Target, an HTH arsR-type domain-containing protein: MSTATVTHTSALSRVGNALSDDTRTGILLALRNGPARPSELARQLDVSKQVMSNQLACLRGCGLVTSIPEGRNVWYSLADPRLGHVLGELLELVVTIDPTCCSPDGCTCS

Starting minibinder: GLEAIARRLNEILEILEVKGEPREAARLIDELEDRIEELVEAGEIPEGSEYIRRLRRFEDRARELYQREWRRNHGPEYQ

Co-folded model of the target and the binder:
């Protein structure tokens, strides 16, 4: 019980930390439909190739995405398809959240 | 040259629309993108050229096909 509780809390906290950045969240949302290449993600999210590479390495290190090598190129996908479903459910929930509270720039809730 | 780029774009189009092979197309797109970046750096084509726009559309199409195949392999049993 206590060991499982500590493990689950830290795991969810790590996912929450990953989701606290607009670029990382954008990557995860873009991958809901399946794999994509870093160059395409960088253009879609309007960030440099270097920023995208760093963010994908972070997400892979956290276990949220996996790489699929294809010769000189690589595709990235969500590590588990269920993550895509969970993100969809979270999006449905956030449509009711006050946009001036818990924004990407920080929490402004009183 | 530009004729080689146009020929490669037509090849990629056939691979995408006739063969439906997104992995093969993506590899050729990457190779052609490298060539186009060299030409842009050399000043031989502008960044906003129609060749680049066509390549981007082919990238979108390849991703769509790959994702469709991927979703079939990871269907709704993961809900």
């Amino acid at each position: 019980m206590s060991t499982a509780t500590v493990t689950h809390t830290s795991a969810l906290s790590r996912v929450g930390n990953a989701l606290s950045d607009d670029t990382r969240t954008g990557i995860l949302l873009a991958l809901r439909n399946g794999p994509a290449r870093p160059s395409e993600l960088a253009r879609q999210l309007d960030v440099s190739k270097q920023v995208m590479s760093n963010q994908l390495a972070c997400l892979r290190g956290c276990g949220l995405v996996t790489s699929i090598p294809e010769g000189r190129n690589v595709w990235y996908s969500l590590a588990d398809p269920r993550l895509g479903h969970v993100l969809g459910e979270l999006l449905e929930l956030v449509v009711t959240i006050d946009p001036t509270c818990c924004s990407p720039d920080g929490c402004t809730c009183s | 040259g530009l004729e080689a780029i146009a020929r490669r774009l037509n090849e990629i189009l056939e691979i995408l629309e006739v063969k439906g092979e997104p992995r093969e197309a993506a590899r050729l797109i990457d190779e052609l993108e490298d060539r186009i970046e060299e030409l842009v750096e050399a000043g031989e084509i502008p960044e906003g050229s129609e060749y680049i726009r066509r390549l981007r559309r082919f990238e979108d199409r390849a991703r769509e096909l790959y994702q469709r195949e991927w979703r079939r392999n990871h269907g709704p049993e993961y809900q």

All structures here are computed rather than measured, so every effect on binding drawn from them is a prediction too.

## Trial 1: Positions 63 and 70

What happens when R63M and W70N are made together in the binder's third helix?

Prediction: The variant ranks far worse than the starting design, which remains the incumbent. Binder R63 forms a salt bridge with target E40, and binder W70 rests on the target loop at G34 and P35. With that charge and that broad ring removed, the binder cannot be placed reliably. Either substitution could be responsible.

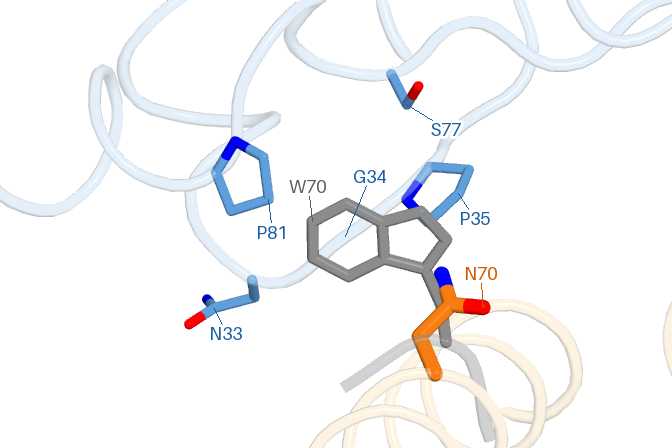
W70N laid onto the earlier pose, with the old side chain gray, the new one orange, and target N33, G34, P35, S77 and P81 blue. Here and below, any dashes link polar atoms that lie close in one sampled model; the text counts only contacts that most of the models share.

## Trial 2: Position 27

How does R27Q, in the binder's second helix, fare?

Prediction: It ranks about level with the incumbent and is not kept. The arginine only grazes target E70, whereas the glutamine lies against target N73. Binder R23 meanwhile loses its packing against target E70, so gain and loss may cancel.

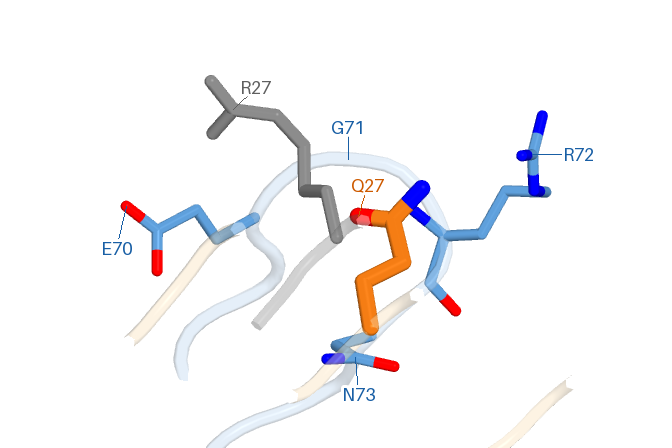
R27Q beside target E70, G71, R72 and N73.

## Trial 3: Position 26

What does a larger hydrophobic side chain, A26L, do in the second helix?

Prediction: It is expected to reduce affinity, so alanine stays. Binder A26 sits against target W75, and the leucine variant has no dependable pose. A methyl group may be all that fits between the helix and this ring.

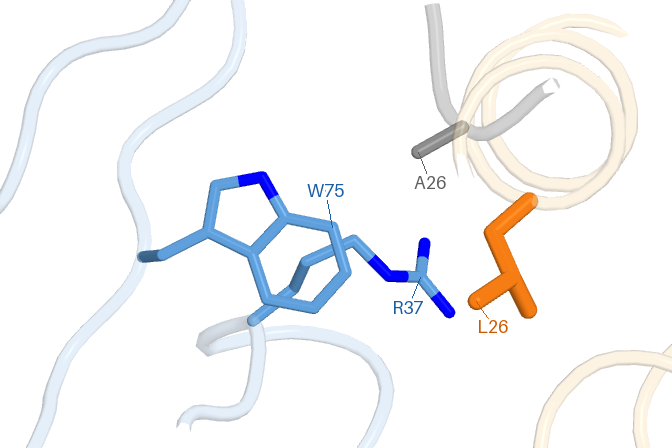
A26L with target R37 and W75.

## Trial 4: Position 64

Does reversing a charge in the third helix with E64R matter?

Prediction: E64R ranks better and joins the incumbent. Neither side chain makes a lasting contact with the target, so the contacts do not explain the gain. An effect on the binder's own helix or charge balance is possible.

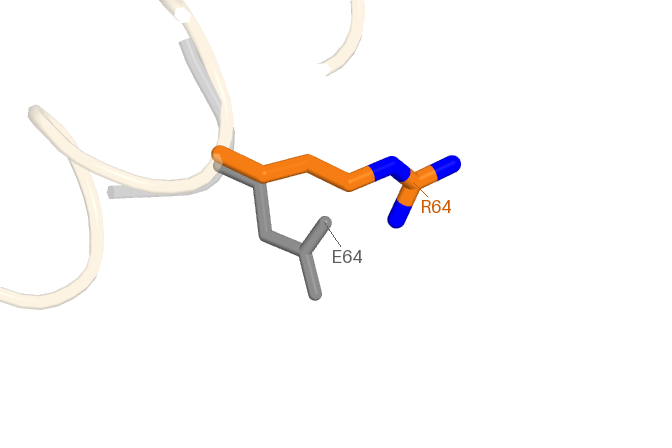
E64R, with no target residue near enough to be drawn.

## Trial 5: Position 67

What follows when Q67F replaces an amide in the third helix with an aromatic ring?

Prediction: Affinity is expected to fall sharply, and the substitution is dropped. Binder Q67 lies along target N33, G34 and P35, hydrogen bonding to the backbone of G34 and P35. A phenylalanine side chain cannot make those bonds and adds bulk, which may be why no convincing pose emerges.

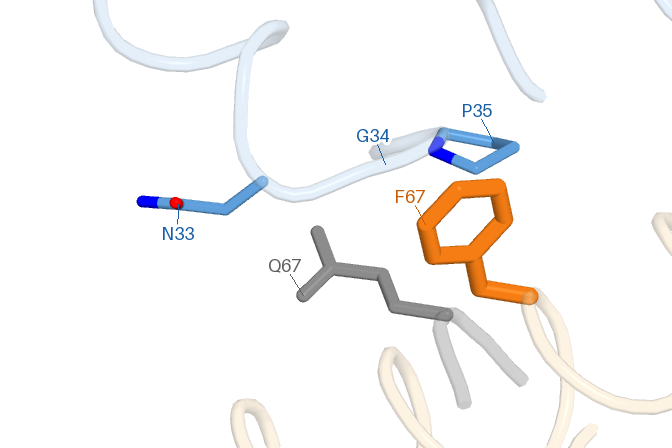
Q67F at target N33, G34 and P35.

## Trial 6: Position 26

How does a long, positive side chain, A26K, compare with alanine?

Prediction: It ranks far worse, leaving the incumbent in place. Binder A26 is tucked against target R37 and W75, and with lysine the binding arrangement becomes uncertain. Crowding would account for both leucine and lysine, and a positive charge beside target R37 may add to the penalty.

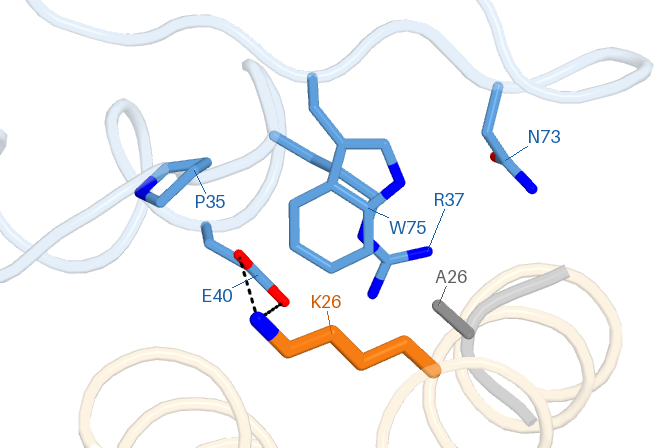
A26K among target P35, R37, E40, N73 and W75.

## Trial 7: Position 56

What is the effect of the charge reversal R56E in the third helix?

Prediction: R56E is expected to reduce affinity and is set aside. Binder R56 packs against target R43 despite their like charges. Glutamate keeps the packing and removes the repulsion, so the local chemistry does not explain the result. Farther away, binder R23 gains contact with target W75 as binder R63 loses it, and binder Y66 loses a hydrogen bond to target E70.

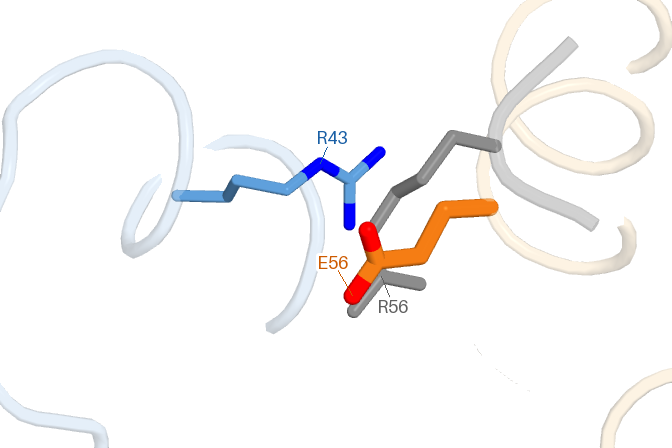
R56E next to target R43.

## Trial 8: Positions 59 and 63

What if E59Q and R63Q turn charged residues of the third helix into neutral amides?

Prediction: The pair ranks worse and is not adopted. Binder E59 forms salt bridges with target R37 and R43, while Q59 offers only a hydrogen bond to R43. Binder Q63 still touches target A36 and E40 but lacks the arginine's salt bridge to E40 and its packing against target W75. Weaker charge pairing is a plausible cause, though the substitutions cannot be judged separately.

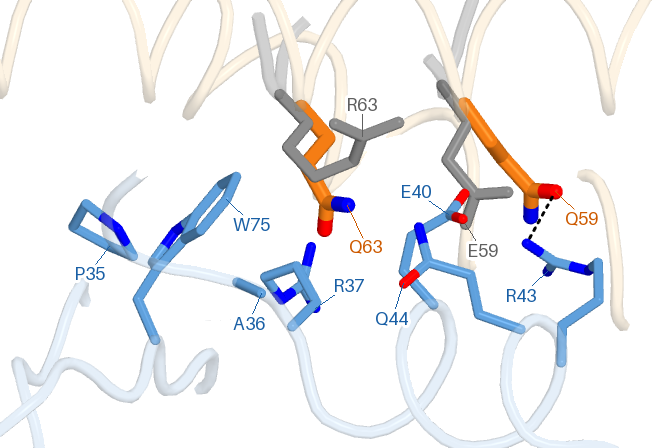
E59Q and R63Q with target residues including A36, R37, E40, R43 and W75.

## Trial 9: Position 30

How does the design respond when D30A removes a carboxylate from the second helix?

Prediction: D30A is expected to enhance affinity and is carried forward with E64R. The aspartate forms a salt bridge with target R37, whereas alanine only brushes target R37 and N73. Among other shifts, binder W70 and R71 gain packing against target S77 and N33 respectively, and binder Y78 leaves target P81. Alanine favors helices and is cheaper to strip of water, which may outweigh the lost salt bridge.

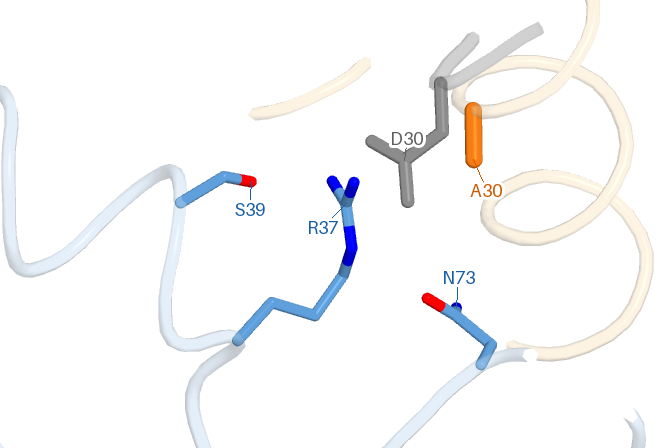
D30A near target R37, S39 and N73.

## Trial 10: Positions 33 and 37

What do E33P and E37Q do together in the second helix?

Prediction: They rank far worse, and the incumbent stands. Binder E33 has a salt bridge to target R43, while binder E37 scarcely reaches target K49. The variant yields no trustworthy pose. Proline removes a charge and tends to break helices, making it a natural suspect, but E37Q may also contribute.

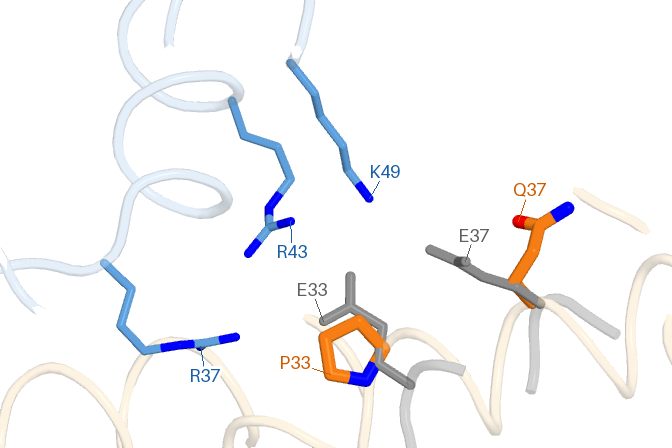
E33P and E37Q laid onto the earlier pose, with target R37, R43 and K49.

## Trial 11: Position 66

Does exchanging one ring for another with Y66H change anything?

Prediction: Y66H is expected to reduce affinity, so tyrosine is retained. From the third helix, either ring lies against target P35 and W75. The backbone of binder A26 gains a hydrogen bond to target N73, and binder W70 loses touch with target S77. The smaller, more polar histidine probably covers the nonpolar patch less well.

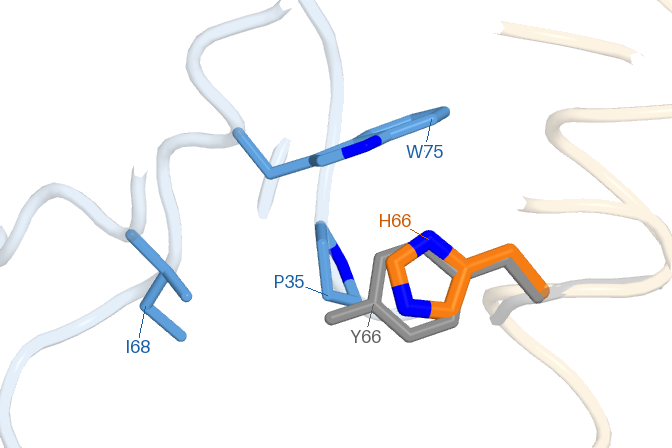
Y66H with target P35, I68 and W75.

## Trial 12: Position 56

What comes of placing a bulky aromatic in the third helix with R56W?

Prediction: The variant ranks far worse and is discarded. Tryptophan still packs against target R43, without the like charge. That arginine, however, trades its salt bridge with binder E33 for one with binder D60, and binder R63 loses contact with target A36. These shifts do not clearly explain so large a drop. Like R56E, the result suggests that binder R56 contributes more than its apparent repulsion costs.

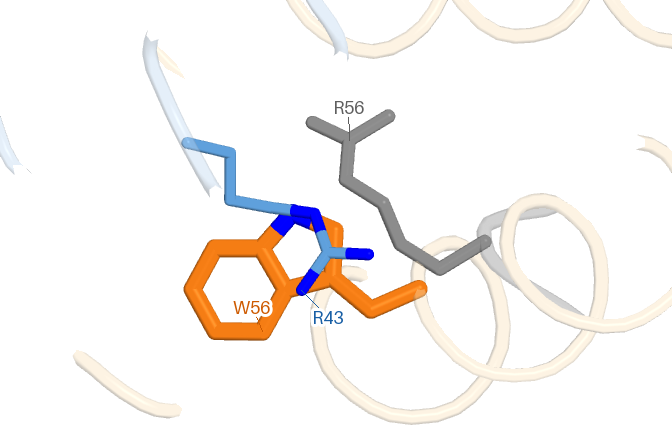
R56W beside target R43.

## Trial 13: Position 27

How does R27Q fare now that the incumbent carries D30A and E64R?

Prediction: Expected affinity is again about unchanged, and the incumbent stays. Where arginine skims target N73, glutamine hydrogen bonds to the backbone of target E70 and R72 and rests on target G71. Binder W70, however, loses its packing against target G34 and S77, so gains at one loop may be offset elsewhere.

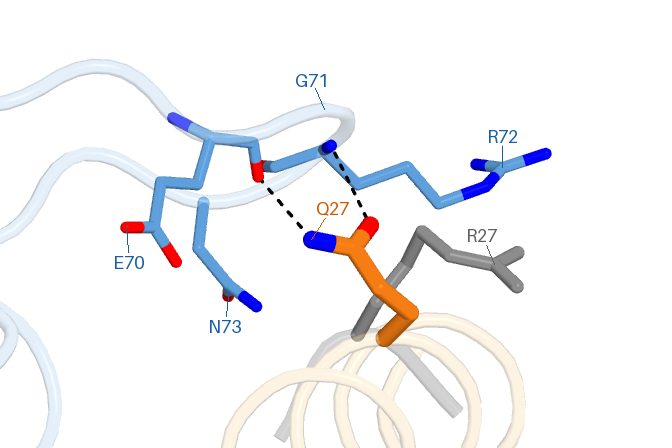
R27Q along target E70, G71, R72 and N73.

## Trial 14: Positions 59 and 70

What results from combining E59F and W70Y in the third helix?

Prediction: The combination is expected to reduce affinity greatly, and neither substitution is kept. In the incumbent, binder E59 pairs with target R37 and R43, and binder W70 covers target G34, P35 and S77. The variant cannot be positioned with confidence. Losing the carboxylate would fit trial 8 as well, but the smaller ring at position 70 could also matter.

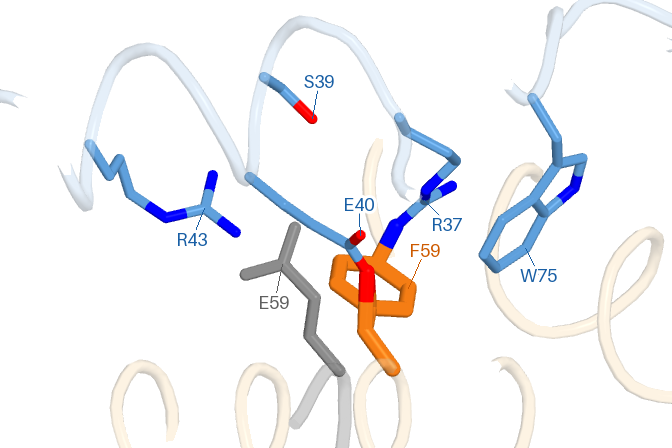
E59F among target R37, S39, E40, R43 and W75.

## Trial 15: Positions 27 and 63

What happens when R27Q is paired with R63V?

Prediction: This pair ranks better, and both substitutions enter the incumbent. Binder Q27 exchanges the arginine's faint contact with target N73 for packing against target E70. Binder V63 gives up the salt bridge to target E40 but still packs against target A36, E40 and W75, and now R37 too. Binder A30 settles against target R72 and N73, and binder E33 moves its salt bridge from target R43 to R37.

Since R27Q alone makes little difference on the same background, the gain probably comes from valine, alone or in concert with it. A compact nonpolar group may fit this surface more snugly than a long charged one.

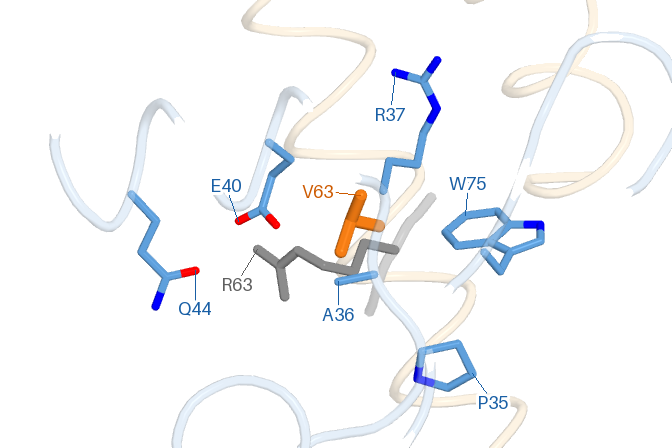
R63V with target P35, A36, R37, E40, Q44 and W75.

## Trial 16: Position 29

Does moving a side-chain branch with I29L, in the second helix, make a difference?

Prediction: I29L ranks far worse, so isoleucine remains. Binder I29 only just reaches target R37, and leucine makes no persistent target contact. Its neighbors change more: binder A30 comes away from target R72 and N73, and binder E33 loses its salt bridge to target R37. The isoleucine's shape may help hold this helix in position.

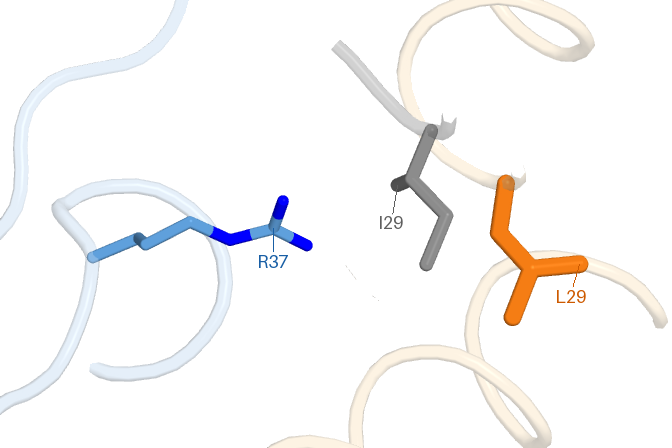
I29L near target R37.

## Trial 17: Position 63

What is the effect of V63T, which swaps a methyl group for a hydroxyl?

Prediction: It is expected to reduce affinity, and valine stays. Threonine gains a hydrogen bond to target E40 and still touches target E40 and W75, but no longer packs against target A36 and R37. Binder A30 also loses contact with target R72 and N73. With size nearly constant, nonpolar packing appears to be worth more here than the hydrogen bond.

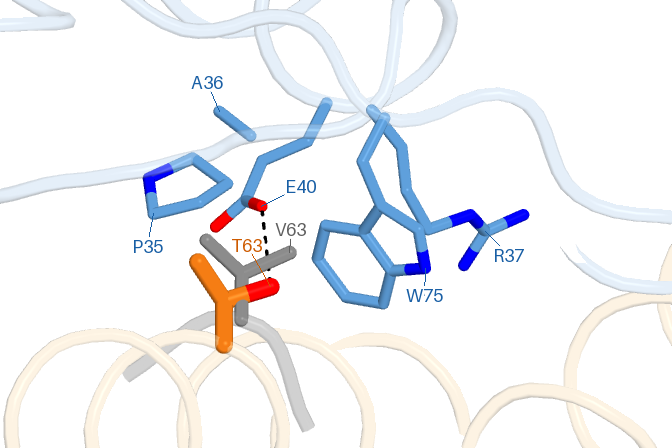
V63T among target P35, A36, R37, E40 and W75.

## Trial 18: Positions 23 and 67

How do R23E in the second helix and Q67R in the third fare together?

Prediction: They rank far worse, and the incumbent is unchanged. R23E replaces a salt bridge to target E70 with neighboring negative charges. Binder R67 preserves the glutamine's hydrogen bonds to the backbone of target G34 and P35 and also reaches the backbone of target A30. The charge reversal looks the likelier cause, but neither substitution is tested alone.

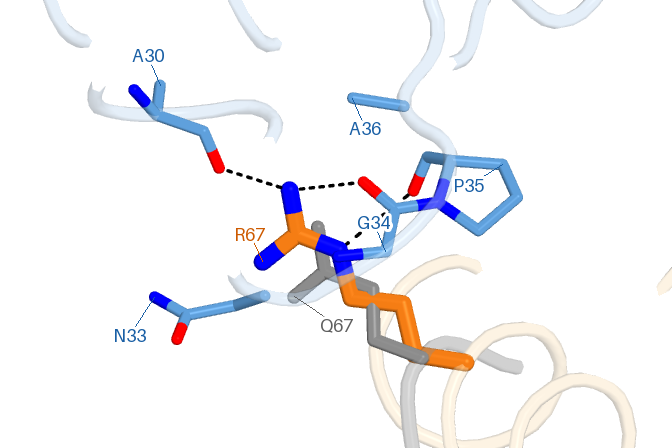
Q67R with target A30, N33, G34, P35 and A36.

## Trial 19: Positions 27 and 30

What if Q27R restores the original arginine while A30Q lengthens a nearby side chain?

Prediction: Together they are expected to reduce affinity, and neither is adopted. Binder R27 lies against target N73 instead of E70. Binder Q30 only grazes target R37 and N73, where alanine packs against target R72 and N73. The salt bridges from binder E33 to target R37 and from binder E37 to target K49 also disappear. The longer side chains may hinder the helix's close approach, though their separate shares are unknown.

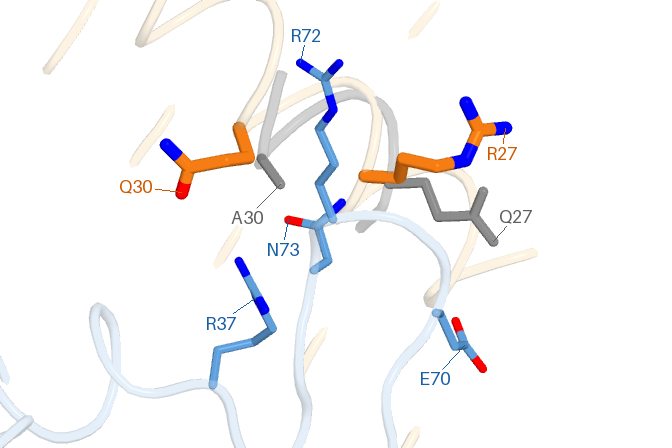
Q27R and A30Q with target R37, E70, R72 and N73.

## The resulting design

The best design overall is the incumbent from trial 15. It carries R27Q, D30A, R63V and E64R, ranks far better than the start, and has a confidently predicted interface.

Final sequence: GLEAIARRLNEILEILEVKGEPREAAQLIAELEDRIEELVEAGEIPEGSEYIRRLRRFEDRAVRLYQREWRRNHGPEYQ

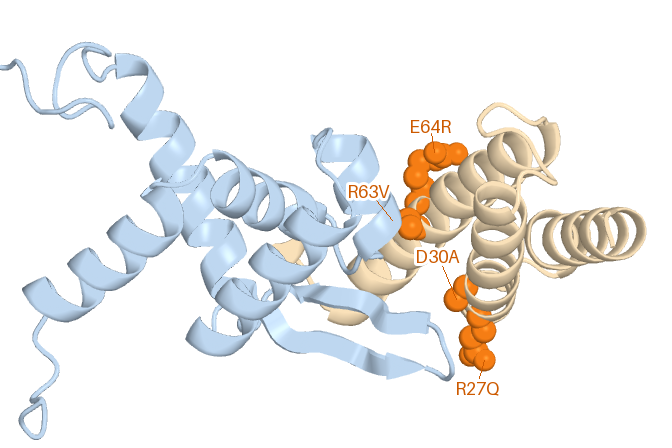
The whole final complex, with the target pale blue, the binder pale orange and the side chains that differ from the start as orange spheres.

## What does this target want from a binder?

The predictions favor a close nonpolar fit around target P35, A36 and W75, supplied by the binder's second and third helices. That means a small alanine at binder position 26, valine rather than threonine at 63, and tyrosine rather than histidine at 66. Along the target loop from N33 to P35, they favor a side chain that can hydrogen bond to backbone, as binder Q67 does. Binder W70 and R71 also hold this loop in the model, although W70 is only changed alongside other residues and R71 is untested.

Charge pairing surrounds this patch. In the final model, binder E33, E37, E59 and D60 meet the basic surface formed by target R37, R43 and K49, and binder R23 pairs with target E70. The trials that disturb these binder charges all rank worse, but each changes more than one residue. Not every salt bridge needs preserving, since the preferred design has alanine at binder position 30 and valine at 63. The predictions also favor binder I29, R56 and R64, for reasons their direct contacts do not settle, while position 27 tolerates arginine or glutamine.

On the binder, the predictions argue against bulk at 26, leucine at 29, glutamate or tryptophan at 56, and phenylalanine at 67. With less certainty, because the evidence comes from paired substitutions, they also discourage an acid at 23, glutamine at 30, proline at 33, a neutral residue at 59 and a smaller side chain at 70.